Nanobody variants against an anti-sigma factor antagonist

The target is an anti-sigma factor antagonist: MTRRSPPIQPDRGPGAFTARPRPWARGTVLTLSGELDFDAAGGLRAAVDAALTGPGVVVVLDCAGLEFCDSSGLNAILRAQARAAADGSRIELARPRPLVLRMLELTGATDAFPIREAVPG

The starting nanobody, numbered sequentially along its chain, is: QWQLVESGGGLVQAGGSLRLSCTASGFPLSKPMTGWYRQTAGNEREWVAFIITDILSIYADSVEGRFTISRDNAKNTVYLQMNSLKPEDTAVYYCAALKVSRRTGELTVYWGQGTPVTVSS

Co-folded model of the target and the binder:
Amino acid sequence: MTRRSPPIQPDRGPGAFTARPRPWARGTVLTLSGELDFDAAGGLRAAVDAALTGPGVVVVLDCAGLEFCDSSGLNAILRAQARAAADGSRIELARPRPLVLRMLELTGATDAFPIREAVPG
Amino acid sequence: QWQLVESGGGLVQAGGSLRLSCTASGFPLSKPMTGWYRQTAGNEREWVAFIITDILSIYADSVEGRFTISRDNAKNTVYLQMNSLKPEDTAVYYCAALKVSRRTGELTVYWGQGTPVTVSS
Repeated sequence: MTRRSPPIQPDRGPGAFTARPRPWARGTVLTLSGELDFDAAGGLRAAVDAALTGPGVVVVLDCAGLEFCDSSGLNAILRAQARAAADGSRIELARPRPLVLRMLELTGATDAFPIREAVPG
Repeated sequence: QWQLVESGGGLVQAGGSLRLSCTASGFPLSKPMTGWYRQTAGNEREWVAFIITDILSIYADSVEGRFTISRDNAKNTVYLQMNSLKPEDTAVYYCAALKVSRRTGELTVYWGQGTPVTVSS
């Protein structure tokens, strides 16, 4: 059998996870949409890795469009912060919905990264 | 029906060790985030340690390096190994499991009944 044709895009039905980058003064804003679960964790990882371009970068995860997040999603966010910190950079969360904020509070992860009320610039 | 039962608390001298156990019934502990809180008289419960995933655990600053959280999925049990205990570790220790419903987006906390730990000087 020959190698596959160009990769088939993942199912993009309602709630499909996306992370769309845009620049800001200190780095990148990733606009999150959909459901951040086990299947979406790789997409978040790839988007964050692409945004970590050097030390001193601030990657803002704009969570206003994040409709759902479970333990796999929280793990992906926490791992992103650990990777950013190792590079001398950081992750900030903007506009987390009540579910995400509650998960951070209950697990003691609130101090892992700055949380913003507004998306930068 | 989700239930959590703690055991292993007791009286120990400063510098000593204890191992707490929390066994779940009605659900596998491998799915939810699970961890430990503690409460001293007259104060609110404070988080101690959580397992976010099989390879990611987080700890309160006051216990990091001394306490280790782990899980045995075959026994449906989470453990807290407490070493180098100090009088300020004296508290009632509570096991917690966090259930996230995809259908409702709600997060529910399940608590054990608590196991007291006293560390004498």

All structures and binding effects here are computed predictions, and experiments might show otherwise.

Q: With the starting nanobody as the working design, what does L107F in CDR3 do?

A: The calculation strongly disfavors it. The leucine lies against target L99, R102, M103 and L106, whereas the phenylalanine cannot be placed reliably. A rigid ring may fit this helical surface poorly, though an uncertain structure cannot show how.

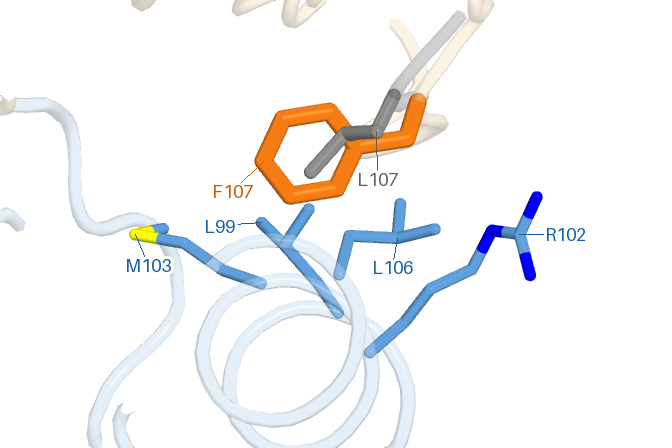
Binder change L107F, with the old side chain in gray, the new one in orange, and target L99, R102, M103 and L106 in blue. Throughout, dashed lines are the polar contacts of just the one model drawn; the text counts only contacts that most of the models share.

Q: How does F50H in CDR2 fare?

A: Predicted binding is reduced. Both rings rest on target T107, so the contacts alone do not explain the loss. Histidine is smaller and more polar, and probably covers this spot less well.

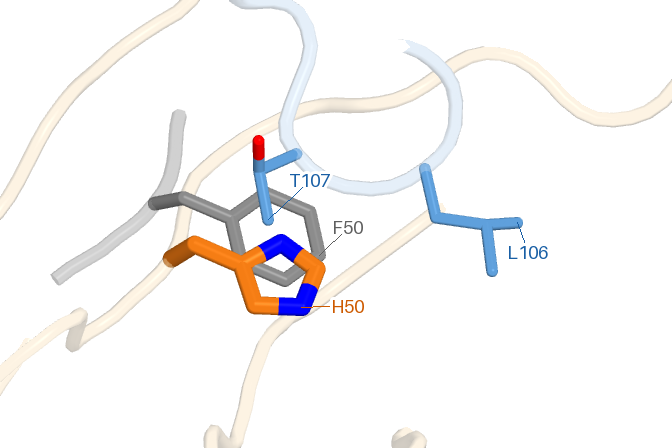
Binder change F50H beside target L106 and T107.

Q: What follows from M33F in CDR1?

A: This design is far inferior by the score. Methionine meets target S71, M103 and T107, and phenylalanine adds L74 and N75. Some contacts appear elsewhere too, but binder I52 loses target L74, and binder L56 loses target N75 and L78. The ring may gain its extra reach by displacing CDR2.

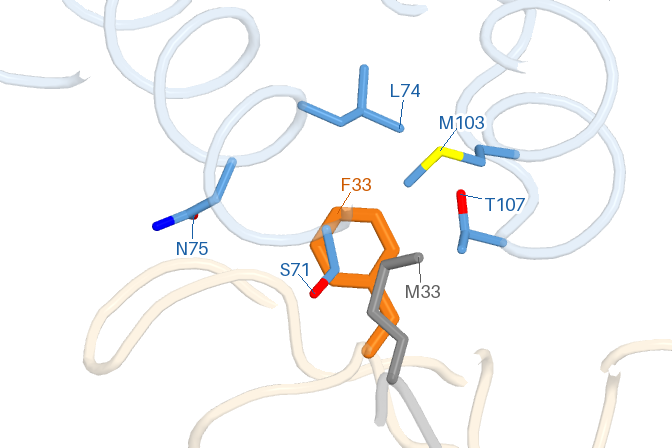
Binder change M33F among target S71, L74, N75, M103 and T107.

Q: What is the effect of L56S in CDR2?

A: Predicted binding is essentially unchanged. Leucine's packing against target N75 and L78 gives way to a hydrogen bond from serine to N75. The exchange appears roughly even, and the working design keeps leucine.

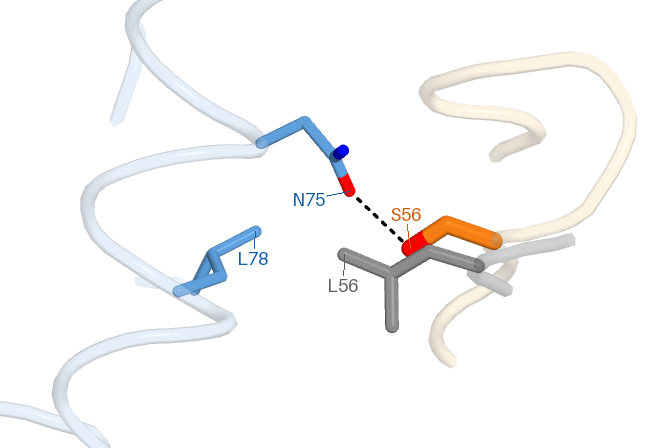
Binder change L56S with target N75 and L78.

Q: How does F50Y in CDR2 compare with the working design?

A: The predicted effect is strongly negative. Tyrosine still contacts target T107, and its hydroxyl gains no hydrogen bond to the target. Taken with histidine, this suggests a site that prefers a nonpolar ring and may have little room to spare.

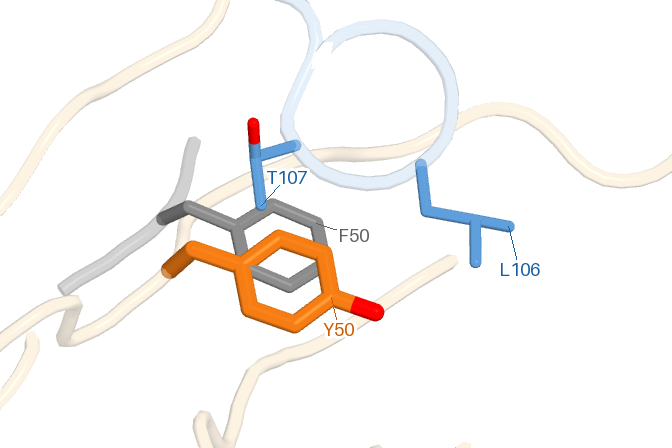
Binder change F50Y beside target L106 and T107.

Q: What happens with G105R in CDR3?

A: Predicted binding is improved. Glycine only grazes target L99, while arginine forms salt bridges with target E35 and E67, hydrogen bonds to the E67 backbone, and lies against E67 and F68. A long, positive side chain seems well matched to these acidic loops. G105R joins the working design.

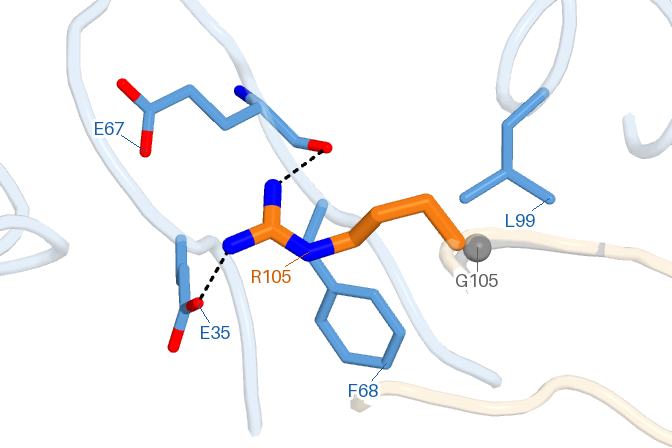
Binder change G105R with target E35, E67, F68 and L99.

Q: With G105R in place, what does R102W in CDR3 do?

A: It is disfavored by the calculation. Tryptophan keeps arginine's contact with target F68 but gives up the salt bridges to target E35 and D37. Other contacts also go, including that of binder V100 with target L99. Aromatic packing apparently cannot replace positive charge here.

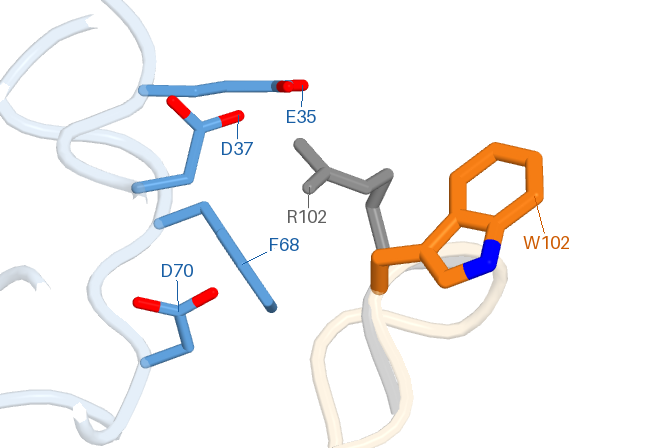
Binder change R102W with target E35, D37, F68 and D70.

Q: How does L107F in CDR3 fare now that the working design carries G105R?

A: The design is inferior by the score. This time phenylalanine settles against the same target residues as leucine: L99, R102, M103 and L106. However, the backbone hydrogen bond to target R102 disappears, binder V109 leaves target L106, and binder T53 leaves target S71. Accommodating the ring may shift the nanobody.

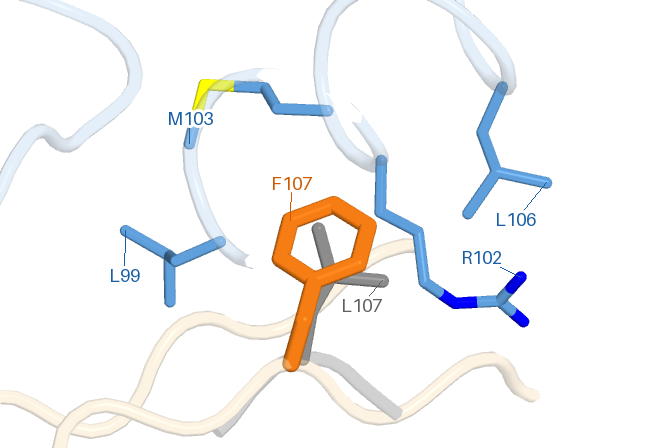
Binder change L107F against target L99, R102, M103 and L106.

Q: What comes of L98I in CDR3?

A: The predicted effect is about neutral. Either isomer contacts target L106, which may be all this position needs. Binder V100 loses target L99, and binder R105 loses its salt bridge to target E67, with no evident net cost. Leucine stays.

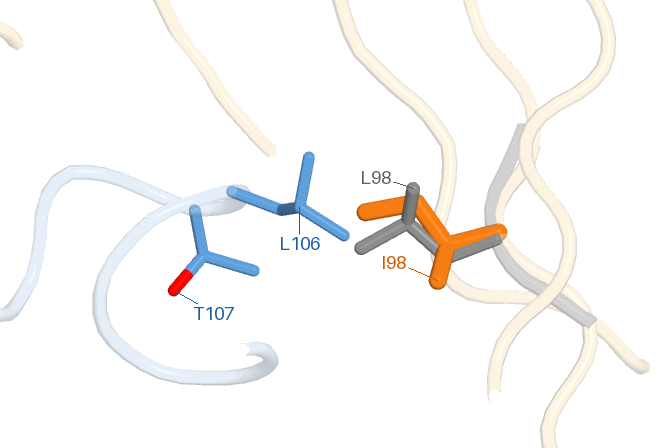
Binder change L98I near target L106 and T107.

Q: What does F50Y in CDR2 do alongside G105R?

A: Predicted binding is sharply reduced. The ring remains on target T107, while binder I58 loses target A109. The large penalty in both backgrounds suggests that the hydroxyl itself is hard to accommodate.

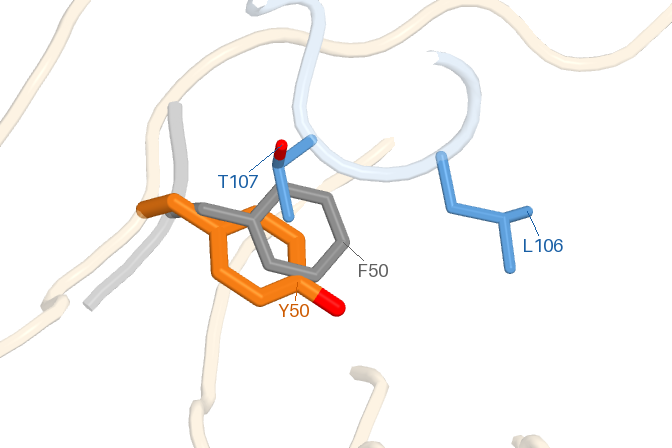
Binder change F50Y with target L106 and T107.

Q: What is the result of I55D in CDR2?

A: The calculation favors it. Isoleucine only brushes target R79. Aspartate makes a salt bridge with that arginine, hydrogen bonds to it through its own backbone, and also hydrogen bonds to target N75. Binder T53 gains a hydrogen bond to N75 as well, although binder M33 loses target T107. A short acidic side chain probably suits this polar, positively charged stretch of helix. I55D is carried forward with G105R.

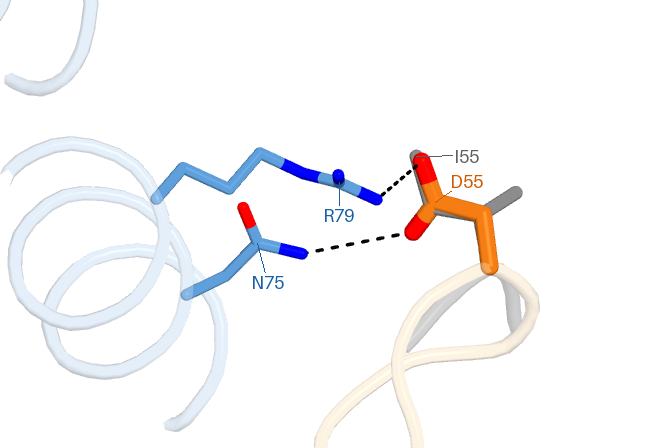
Binder change I55D beside target N75 and R79.

Q: How does I52M in CDR2 compare with this working design?

A: It is strongly disfavored by the calculation. Methionine retains isoleucine's contacts with target L74, N75 and L78 but misses T107. Binder T53 and D55 lose their hydrogen bonds to target N75, while binder D54 gains one and binder M33 picks up target L74 and T107. Branched isoleucine may hold the loop in an arrangement that flexible methionine does not.

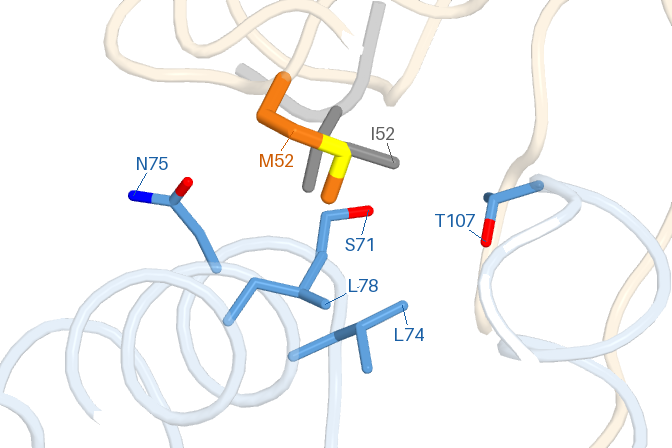
Binder change I52M among target S71, L74, N75, L78 and T107.

Q: What does E106D in CDR3 do?

A: Predicted binding stays about the same. Both acids make only glancing contact with target L99, so shortening the side chain alters little at the interface. The working design retains glutamate.

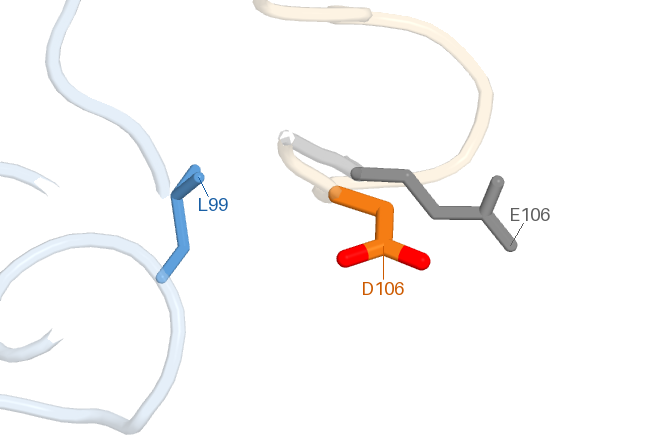
Binder change E106D near target L99.

Q: And E106M, at the same binder position?

A: The score is again about level, and the change is not kept. Methionine skims target L99 just as glutamate does. With the aspartate result, this suggests that neither length nor charge matters much here.

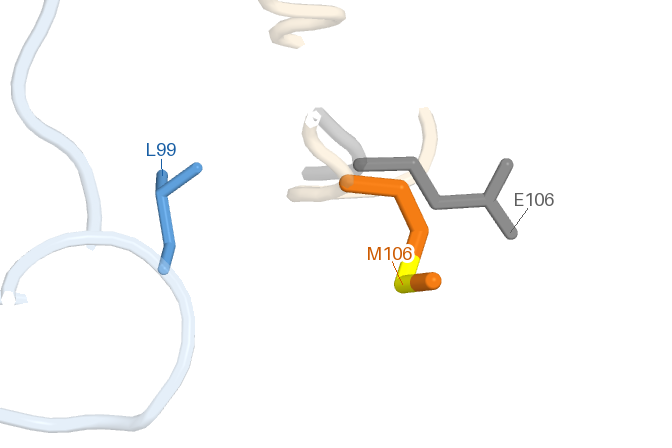
Binder change E106M near target L99.

Q: What happens with P32F in CDR1?

A: The predicted effect is positive. Neither residue holds a consistent contact with the target, so direct contacts do not explain the gain. Elsewhere, binder M33 and L98 gain target T107, and binder W47 gains target D111. Meanwhile binder I58 loses target T107, and binder L107 loses target L99 and its backbone hydrogen bond to target R102. Replacing proline may let CDR1 and its neighbors settle differently. P32F enters the working design.

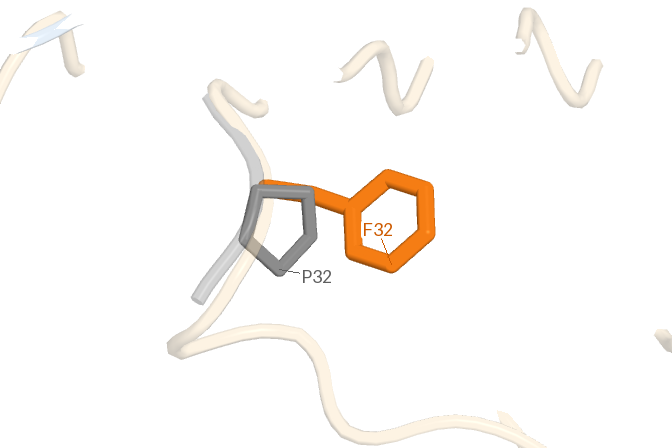
Binder change P32F, with no target residue close enough to be drawn.

Q: How does L56F in CDR2 fare?

A: Predicted binding is reduced, so leucine remains. Phenylalanine keeps the contacts with target N75 and L78 and extends to R79, but binder D55 loses its hydrogen bond to target N75. Since the smaller serine is tolerated in an earlier design, the likely difficulty is bulk beside the polar contacts.

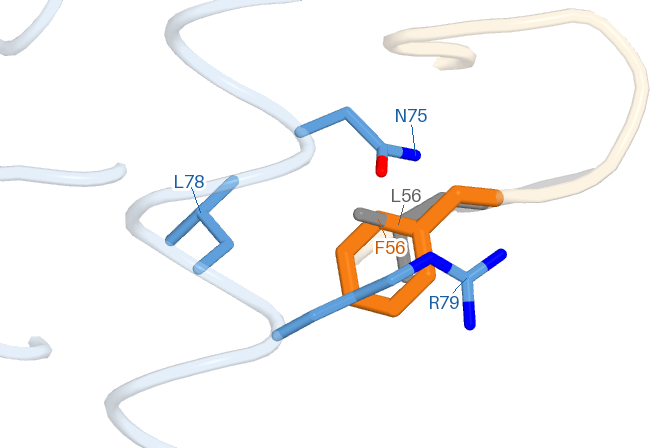
Binder change L56F with target N75, L78 and R79.

The best design overall is P32F+I55D+G105R, which is far superior to the start by the score and has a confidently predicted interface. Its sequence is: QWQLVESGGGLVQAGGSLRLSCTASGFPLSKFMTGWYRQTAGNEREWVAFIITDDLSIYADSVEGRFTISRDNAKNTVYLQMNSLKPEDTAVYYCAALKVSRRTRELTVYWGQGTPVTVSS

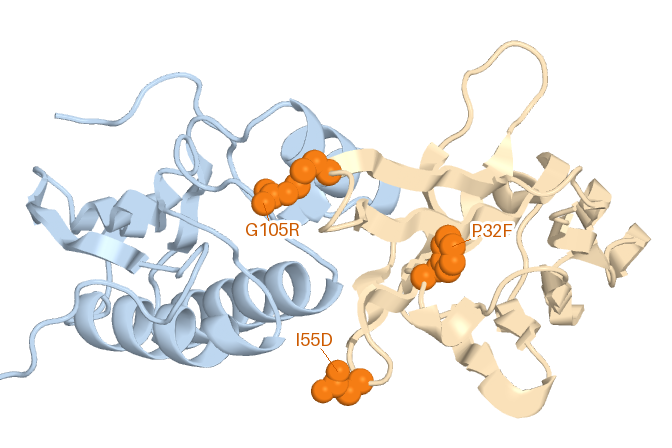
The whole final complex, with the target in pale blue, the binder in pale orange, and the side chains of P32F+I55D+G105R as orange spheres.

The predictions favor a binder that covers the target's helices with closely fitted, mostly nonpolar side chains. Binder M33, F50 and I52 converge on target T107, and each is sensitive to change: methionine is preferred to phenylalanine at 33, phenylalanine to more polar rings at 50, and isoleucine to methionine at 52. Binder L98 covers target L106, where isoleucine does about as well, and leucine is preferred to phenylalanine at binder position 107. Binder Y37, W47, T53, I58 and V100 also contribute modelled contacts, though no change tests them.

Around this core, the predictions favor complementary charge. Arginines at binder positions 102 and 105 face the acidic loops around target E35, and aspartate at binder position 55 pairs with target R79 and N75. Phenylalanine is favored over proline at binder position 32, probably indirectly, while binder position 106 accepts aspartate or methionine and position 56 accepts serine.

The changes to avoid, by these predictions, are aromatic bulk at binder positions 33, 56 and 107, a polar ring at 50, methionine at 52, and trading the charge at 102 for tryptophan. A larger side chain that reaches more of the target can still reduce predicted binding, so judge it together with the contacts its neighbors lose.